Q: A tryptophan on one of the target's helices is the only aromatic residue in this site. The target is a putative quinol monooxygenase from Plasticicumulans sp., possibly just one domain of it, and the binder is a nanobody of 124 residues.

Target sequence: MLTVIARIEARPEFAACLKQAMLALLAPTRAEPGCLAYELLESSDDPALIFFHERWADRDALEAHWQSAHLLAYRDATKGWIDRRELTVLRPVEP

Starting nanobody: QVQLQESGGGLVQAGGSLRLSCAASEHTDNILTVGWFRQAPGKEREFVAAIEVFGGDTYYADSVKGRFTISRDNAKRTQYLQMSSLKPEDTAVYYCAAGEHFSTRPTPEGYAYWGQGTQVTVSS

Predicted starting complex, target first:
């Protein structure tokens, strides 16, 4: 089981349309095999600071997501609206 | 354990070209990004270029945009830096790097694996 945190800083003038495109990503992503959770979050203080918080069954499911048509189309449409993007893949700490 | 090995460095005249290569000794399932950094004497290690392993998007420092091209052959686990229109200020040790964390503003701290470096010297 893997957790993904994606931190996205939108160009402020595009924050609203970026979030519209991000909302459209939720349903097709949640339907993917191995998607356990897929949440879109925003900073309480900064409408241009947006997060995805994701859980995936395994690395294969996550890599299939990264190659999915809906994600690739989203990235092509939105790349000019983003100032900074960071992505971290995490696993539970084991005893 | 992943080990990175650079090759292709050397001495070249200003305006010339070099291609750097970096091969991984073993596959690793958790690499998201590969890239190149460089360090001139007396300066901090600085970002040059990066490529996402999935999707293939590329990122460049402003100082090299239009002159350098990063690419990756996933089957060979090898990334390349094609350097063209070289200038004396490109003289540095060039380091290959691989990371498990992705950022559109890469820093050395975001990369877990490093090569030993290859010297590039551009004479005027």
């Amino acid at each position: 089981m893997l957790t993904v945190i994606a931190r996205i800083e939108a160009r402020p003038e595009f924050a609203a349309c970026l979030k519209q495109a991000m909302l459209a990503l939720l349903a097709p992503t949640r339907a993917e095999p191995g998607c356990l959770a897929y949440e879109l979050l925003e900073s309480s203080d900064d409408p241009a600071l947006i997060f995805f918080h994701e859980r995936w069954a395994d690395r294969d499911a996550l890599e299939a997501h990264w190659q999915s048509a809906h994600l690739l189309a989203y990235r092509d449409a939105t790349k000019g609206w983003i100032d900074r993007r960071e992505l971290t893949v995490l696993r539970p700490v084991e005893p | 354990q992943v080990q990175l090995q650079e090759s292709g460095g050397g001495l070249v005249q200003a305006g010339g070209s070099l291609r750097l290569s970096c091969a991984a000794s073993e596959h690793t399932d958790n690499i998201l990004t590969v890239g190149w950094f460089r360090q001139a004497p007396g300066k901090e290690r600085e970002f040059v270029a990066a490529i996402e392993v999935f999707g293939g998007d590329t990122y460049y420092a402003d100082s090299v945009k239009g002159r350098f091209t990063i690419s990756r052959d996933n089957a060979k686990r090898t990334q390349y830096l094609q350097m063209s229109s070289l200038k004396p200020e490109d003289t540095a040790v060039y380091y290959c790097a691989a990371g498990e964390h992705f950022s559109t503003r890469p820093t050395p701290e975001g990369y877990a694996y490093w090569g030993q470096g290859t010297q590039v010297t551009v004479s005027s």

How do the two meet?

A: All the structures and effects here are computed, and none comes from a binding measurement. Numbering runs sequentially along each chain rather than by an antibody scheme.

That tryptophan is the target's Trp66, and it is covered by the binder's Leu32, in CDR1, and Phe54, in CDR2. The binder's Glu52 and Asp57 form salt bridges with target Arg75, and Glu52 also reaches target Arg85. CDR3 runs along a target strand, with the binder's Phe102 and Thr104 making backbone hydrogen bonds to Leu87 and Arg85. Each mutant is built on and compared with the reference, meaning the best design so far.

Q: What does R105L, in CDR3, do?

A: It is predicted to destabilize the complex. The binder's Arg105 hydrogen-bonds to the backbone of target Asp83 and lies against target Arg84, despite their shared positive charge. Leucine keeps the packing and removes the repulsion, but cannot make the hydrogen bond.

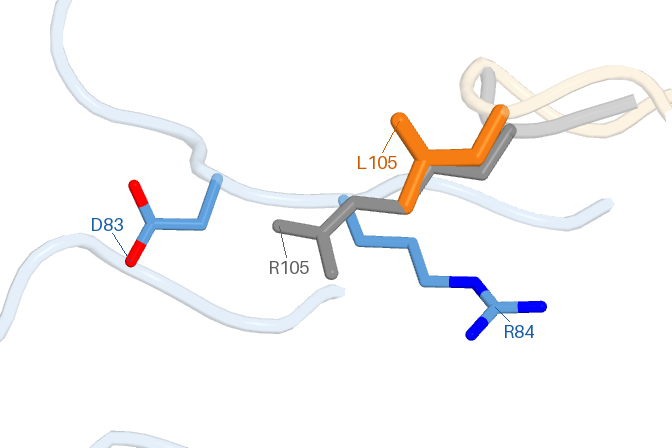
R105L is shown by target Asp83 and Arg84, with the old side chain gray, the new one orange and target residues blue. Each close-up shows one of several predicted models, with close polar atoms joined by dashes; the description keeps to bonds found in a majority of the models.

Q: What about E52D/S103Y, in CDR2 and CDR3?

A: This mutant is expected to be a much weaker binder. It has no reliable docked position, so its contacts cannot be read. A shorter acid might fall short of target Arg75 and Arg85, and tyrosine might crowd target Glu86, where the binder's small Ser103 sits. Either could be responsible.

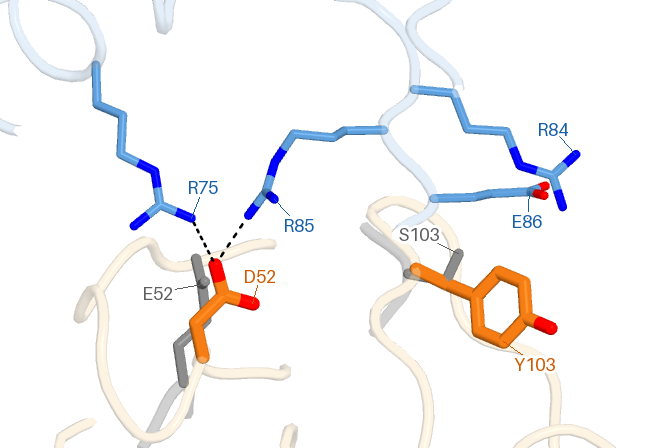
E52D/S103Y is shown with target Arg75, Arg84, Arg85 and Glu86.

Q: And R105H?

A: Histidine is computed to be favorable, and this mutant becomes the reference. It rests against target Arg84 and gives up the hydrogen bond to Asp83, so that bond is dispensable. A flat, mostly neutral ring may suit the neighboring arginine better than another positive charge or an aliphatic leucine does.

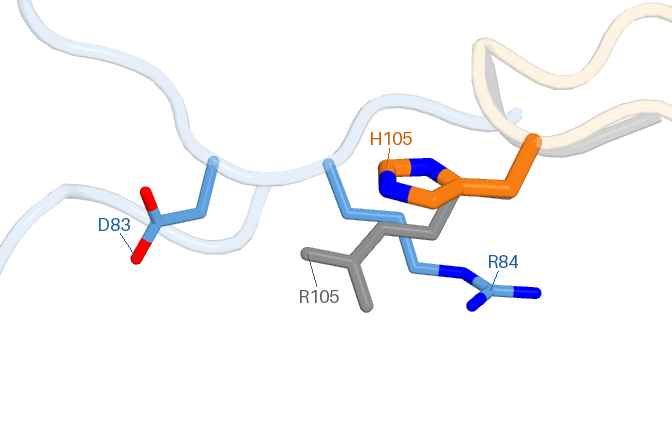
R105H is shown beside target Asp83 and Arg84.

Q: How does H101K, also in CDR3, fare?

A: The replacement is predicted to be tolerated, with no real gain, so the reference stays. The binder's His101 hydrogen-bonds to target Thr88 and the backbone of Leu87, whereas lysine only grazes them. The contacts do not explain why that loss costs so little.

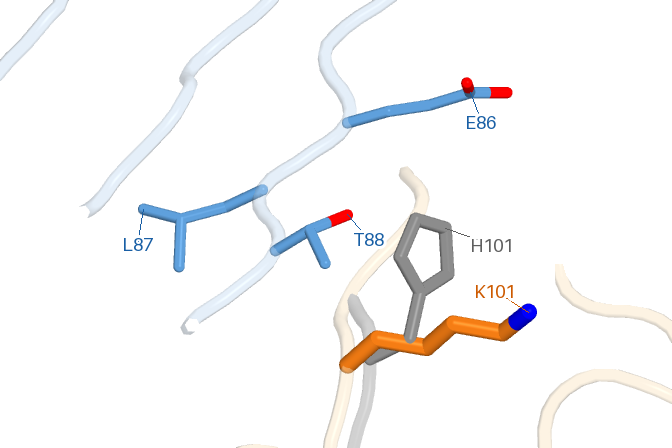
H101K is shown near target Glu86, Leu87 and Thr88.

Q: What if it is paired with a CDR1 replacement, as L32I/H101K?

A: The pair is predicted to destabilize the complex severely. The binder's Ile32 keeps the contact with target Trp66 and adds Leu87 and Val89, while its Lys101 trades the histidine's hydrogen bonds for a salt bridge with Glu86. The backbone of binder Ile31 bonds to target Arg59, and binder Ser103 comes away from Glu86. Since lysine alone is neutral, the cost seems to come from isoleucine or from the combination.

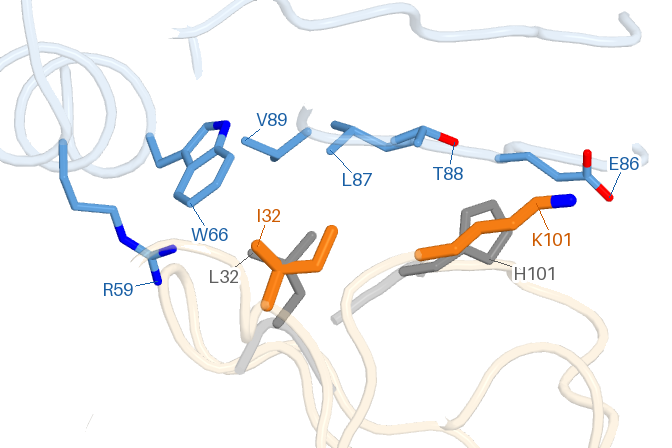
L32I/H101K is shown with target Arg59, Trp66, Glu86, Leu87, Thr88 and Val89.

Q: And L32I/H101K/G110N, which adds a replacement further along CDR3?

A: This is computed to be unfavorable, though less so than the pair. The binder's Ile32 again touches target Trp66, Leu87 and Val89, but Lys101 only brushes the strand. Binder Ile31 and Phe54 gain contacts with target Arg59, and binder Glu100 pairs its backbone with target Val89. Neither glycine nor asparagine at 110 stays in touch with the target, so any influence there is probably indirect.

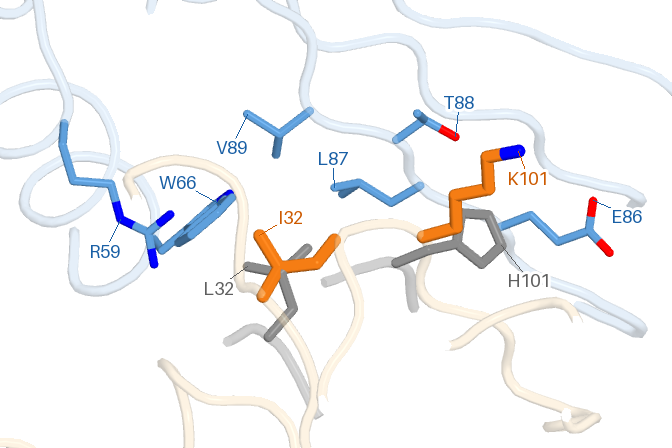
The L32I/H101K replacements are shown among target Arg59, Trp66, Glu86, Leu87, Thr88 and Val89.

Q: What happens with Y59R, in the binder's CDR2?

A: A weaker binder is expected. The binder's Tyr59 lightly touches target Arg75 and Arg85, while arginine makes no lasting contact, perhaps because their charge repels it. Binder Asp57 switches its salt bridge from Arg75 to Arg85, and binder Leu32 gains packing on target Leu87 and Val89, without making up the difference.

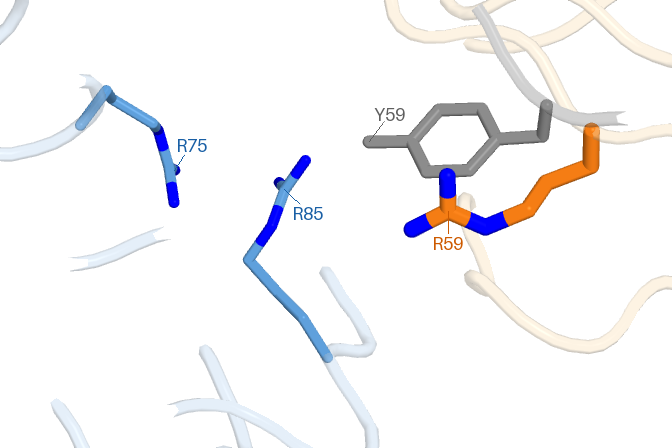
Y59R is shown near target Arg75 and Arg85.

Q: What does H105G do?

A: It is predicted to be highly damaging. With no side chain at 105, the binder loses its packing against target Arg84. Glycine may also loosen the loop next to the residues that pair with the target strand.

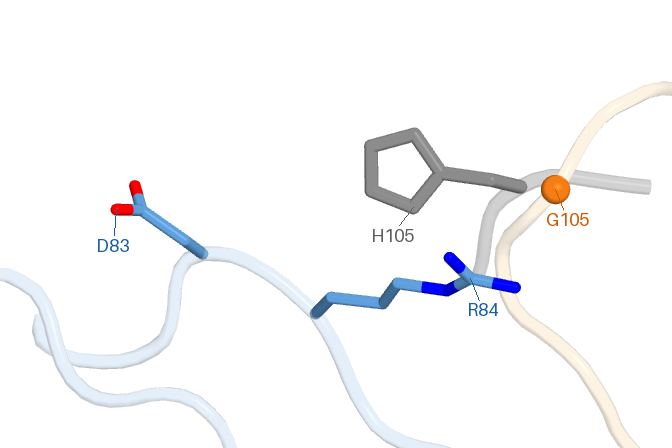
H105G is shown beside target Asp83 and Arg84.

Q: How about N30S/H105R, in CDR1 and CDR3?

A: That mutant is computed to be strongly unfavorable. At binder position 30, asparagine and serine both just skim target Arg59. The returning Arg105 lies against target Arg84, like charge beside like, this time without a bond to Asp83, and binder Asp29 comes near the similarly negative target Glu63. These repulsions may contribute, but the effects of the replacements cannot be separated.

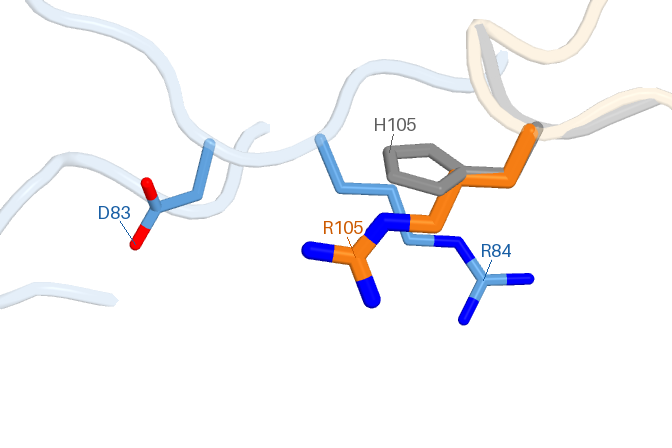
The H105R replacement is shown with target Asp83 and Arg84.

Q: What comes of the tyrosines in F54Y/F102Y/S103Y?

A: They are predicted to destabilize the complex greatly. The model finds no trustworthy arrangement of the chains. In the reference, the binder's Phe54 lies on target Glu63 and Trp66, Phe102 on Arg85, and Ser103 on Glu86. Added hydroxyls or bulk might disturb any of these.

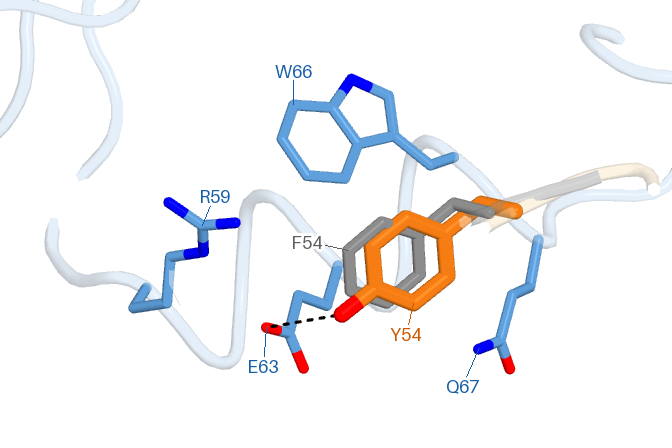
The F54Y replacement is shown with target Arg59, Glu63, Trp66 and Gln67.

Q: And T33Q/G55I/F102I, with a replacement in each CDR?

A: The combination is predicted to be advantageous and becomes the reference. Where the binder's Gly55 has no stable contact, isoleucine nestles against target Trp66, Leu72 and Arg75. Binder Ile102 keeps the backbone bond with target Leu87 and packs against that leucine rather than Arg85. Position 33 stays off the target, and binder Ser103 loses its packing on Glu86. The added hydrophobic contact is a plausible cause, though no replacement is isolated.

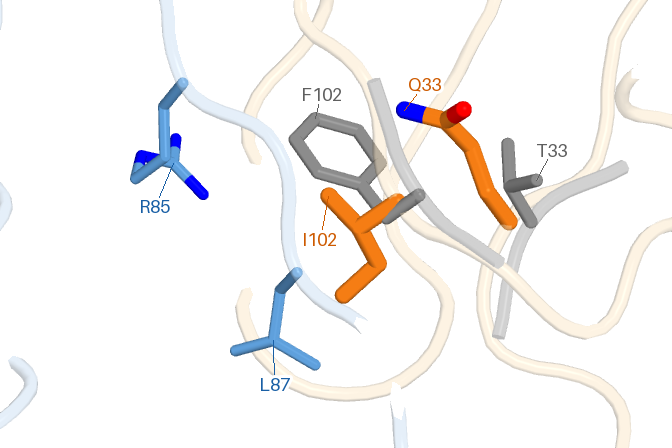
The F102I and T33Q replacements are shown with target Arg85 and Leu87.

Q: What about L32M/I55V?

A: No appreciable change is predicted, and the reference stands. Methionine covers target Trp66 as the binder's Leu32 does. The smaller Val55 keeps target Leu72 and Arg75 but loses Trp66, while binder Phe54 picks up Gln67. This patch seems to allow some variety in hydrophobic side chains.

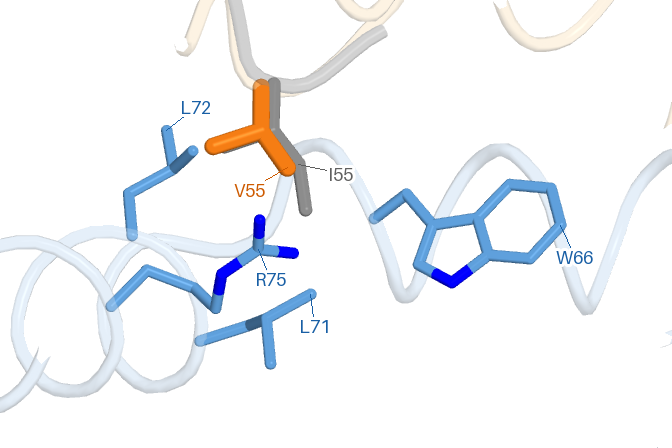
The I55V replacement is shown by target Trp66, Leu71, Leu72 and Arg75.

Q: How does F54Y/I55P/H101I turn out?

A: It is expected to bind far more weakly. The helical contacts survive: the binder's Tyr54 adds target Gln67, Pro55 touches the same residues as isoleucine, and Leu32 gains Val89. On the strand, binder Ile101 cannot make the histidine's hydrogen bonds to target Glu86, Thr88 and the Leu87 backbone, and binder Ser103 loses the bond it now has to Glu86. Those losses may matter, but lysine at 101 is tolerated on its own, so the tyrosine or proline's constraint on CDR2 could equally be responsible.

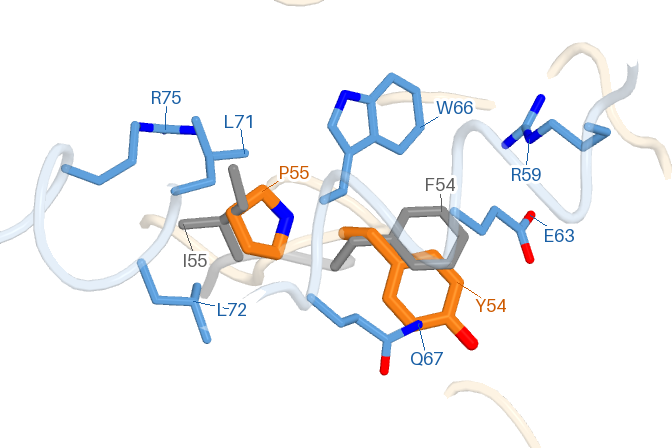
The F54Y/I55P replacements are shown with target Arg59, Glu63, Trp66, Gln67, Leu71, Leu72 and Arg75.

Q: What is the effect of D29S, in CDR1?

A: It is computed to be essentially neutral and is not carried forward. Binder residue 29 holds target Arg59 through a backbone hydrogen bond, which serine preserves, so the acidic side chain appears unnecessary.

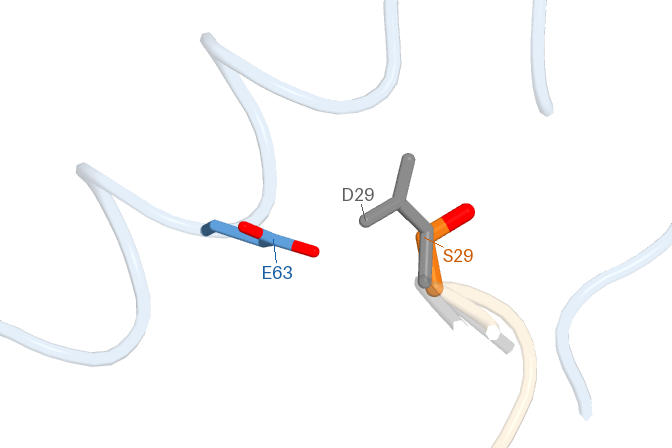
D29S is shown near target Glu63.

Q: And F54Y/Y59M/S103Y?

A: Together these are predicted to be very damaging. The binder's Tyr54 gains hydrogen bonds to target Arg59 and Glu63, and binder Asp29, His101 and Thr104 add packing. However, Met59 loses the bond that binder Tyr59 makes to target Arg85 in this reference, Tyr103 merely leans on Glu86 where serine bonds to it, and binder Ile55 slips off Leu72. The lost contacts may outweigh the new ones.

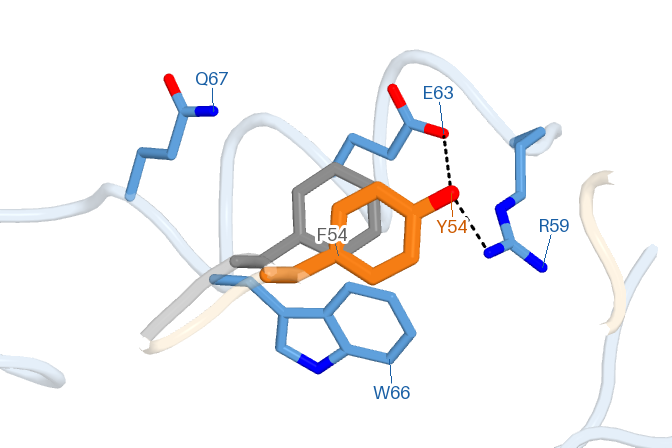
The F54Y replacement is shown among target Arg59, Glu63, Trp66 and Gln67.

Q: What does L32I/G110N do?

A: This pair is predicted to stabilize the complex, making it the new reference. The binder's Ile32 sits on target Trp66 just as leucine does, and Asn110 stays off the target, so the contacts offer no explanation. The same replacements lose ground alongside H101K in an earlier reference, which suggests that their effect depends on the surrounding sequence.

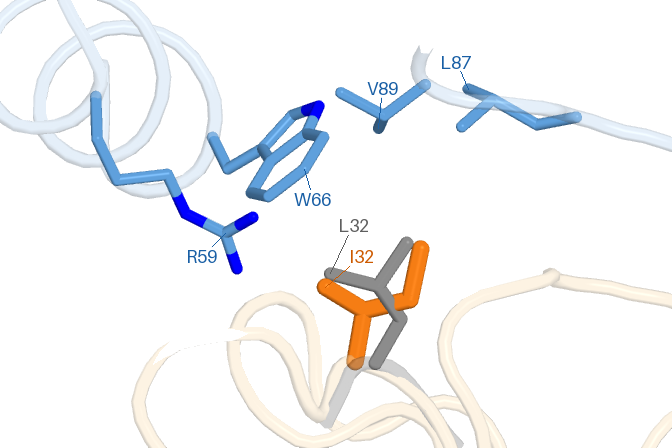
The L32I replacement is shown with target Arg59, Trp66, Leu87 and Val89.

Q: What if I32L/H105R restores the starting residues at those positions?

A: The result is expected to be a weaker binder. Binder Leu32 still covers target Trp66, Arg105 lies on Arg84 and regains its bond to the Asp83 backbone, and binder Glu52 recovers a salt bridge with Arg85. The added contacts do not account for the decline, but it agrees with the earlier preference for histidine at 105.

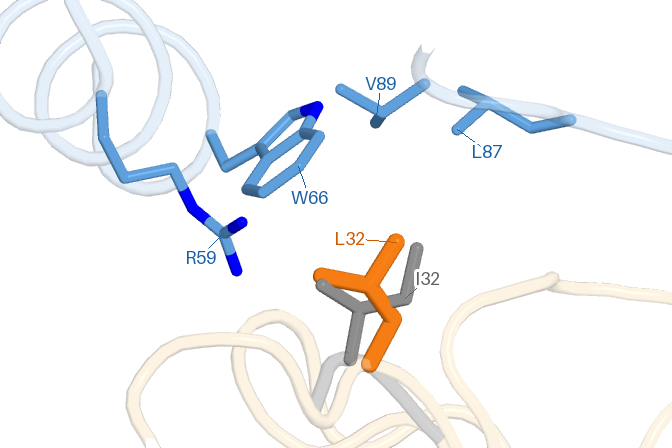
The I32L replacement is shown by target Arg59, Trp66, Leu87 and Val89.

Q: How about I32K/E52Q?

A: It is computed to be deeply unfavorable. No dependable binding geometry emerges. Lysine puts a charge where the binder's Ile32 meets target Trp66, and glutamine removes the charge that Glu52 offers target Arg75. Either change could undermine the interface.

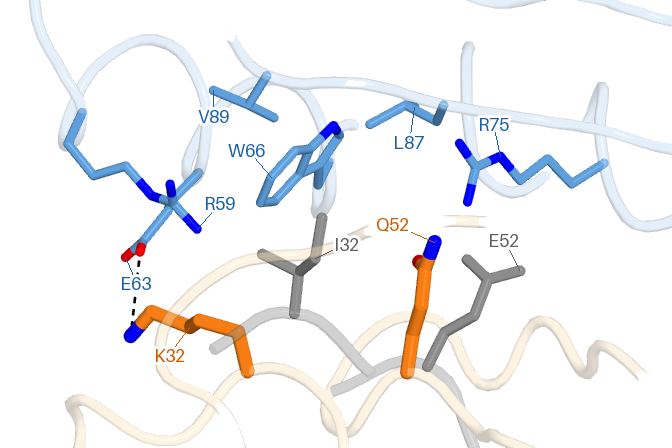
I32K/E52Q is shown with target Arg59, Glu63, Trp66, Arg75, Leu87 and Val89.

Q: And N30S/H101K/H105R?

A: These replacements are predicted to destabilize the complex. The binder's Ser30 remains marginal at target Arg59. Lys101 gives up the histidine's hydrogen bonds and packing along the strand, and binder Ser103 lets go of target Glu86. Binder Arg105 bonds to the Asp83 backbone and Glu52 reaches Arg85, apparently without compensating.

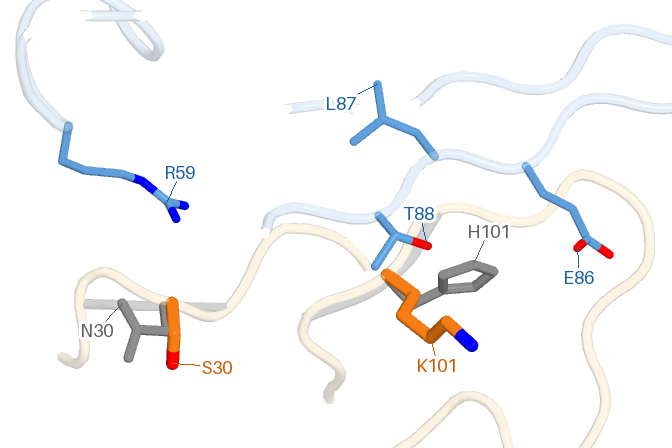
The H101K and N30S replacements are shown with target Arg59, Glu86, Leu87 and Thr88.

Q: Which design comes out best overall?

A: It is the one carrying L32I/T33Q/G55I/F102I/R105H/G110N. It is expected to be a much stronger binder than the starting nanobody, and its interface is modelled with confidence.

Final sequence: QVQLQESGGGLVQAGGSLRLSCAASEHTDNIIQVGWFRQAPGKEREFVAAIEVFIGDTYYADSVKGRFTISRDNAKRTQYLQMSSLKPEDTAVYYCAAGEHISTHPTPENYAYWGQGTQVTVSS

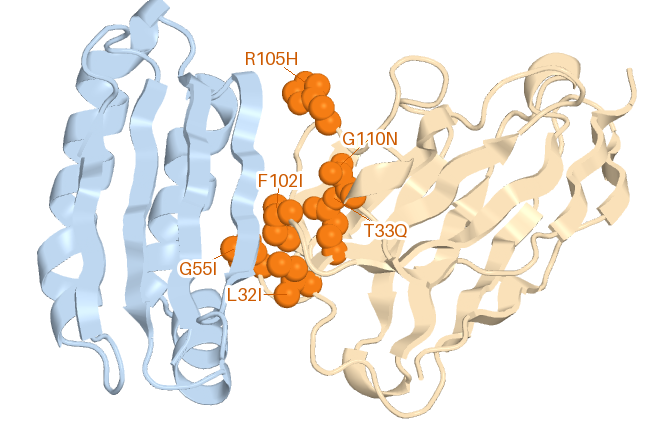
The whole final complex is shown with the target pale blue, the binder pale orange and side chains that differ from the start as orange spheres.

Q: What does this target want from a binder?

A: On the helices, the predictions favor hydrophobic cover for target Trp66, supplied by the binder's Ile32, Phe54 and Ile55, with the last also reaching Leu72. They favor keeping the acidic binder residues Glu52 and Asp57 facing target Arg75, and Tyr59 nearby.

On the strand, they favor backbone pairing from binder positions 102 and 104 to target Leu87 and Arg85. The preferred binder side chains are isoleucine at 102 against Leu87, a small polar serine at 103 by Glu86, and histidine at 105 against Arg84. Histidine at 101 bonds to target Glu86 and Thr88, and although lysine is tolerated there alone, every combination containing it falls behind.

The predictions argue against arginine at binder positions 59 and 105, both near target arginines, and against leucine or glycine at 105. Tyrosine at 54 or 103, lysine at 32, and shortening or neutralizing Glu52 also look risky, though these appear only alongside other replacements. Extra contacts alone do not assure a better predicted binder.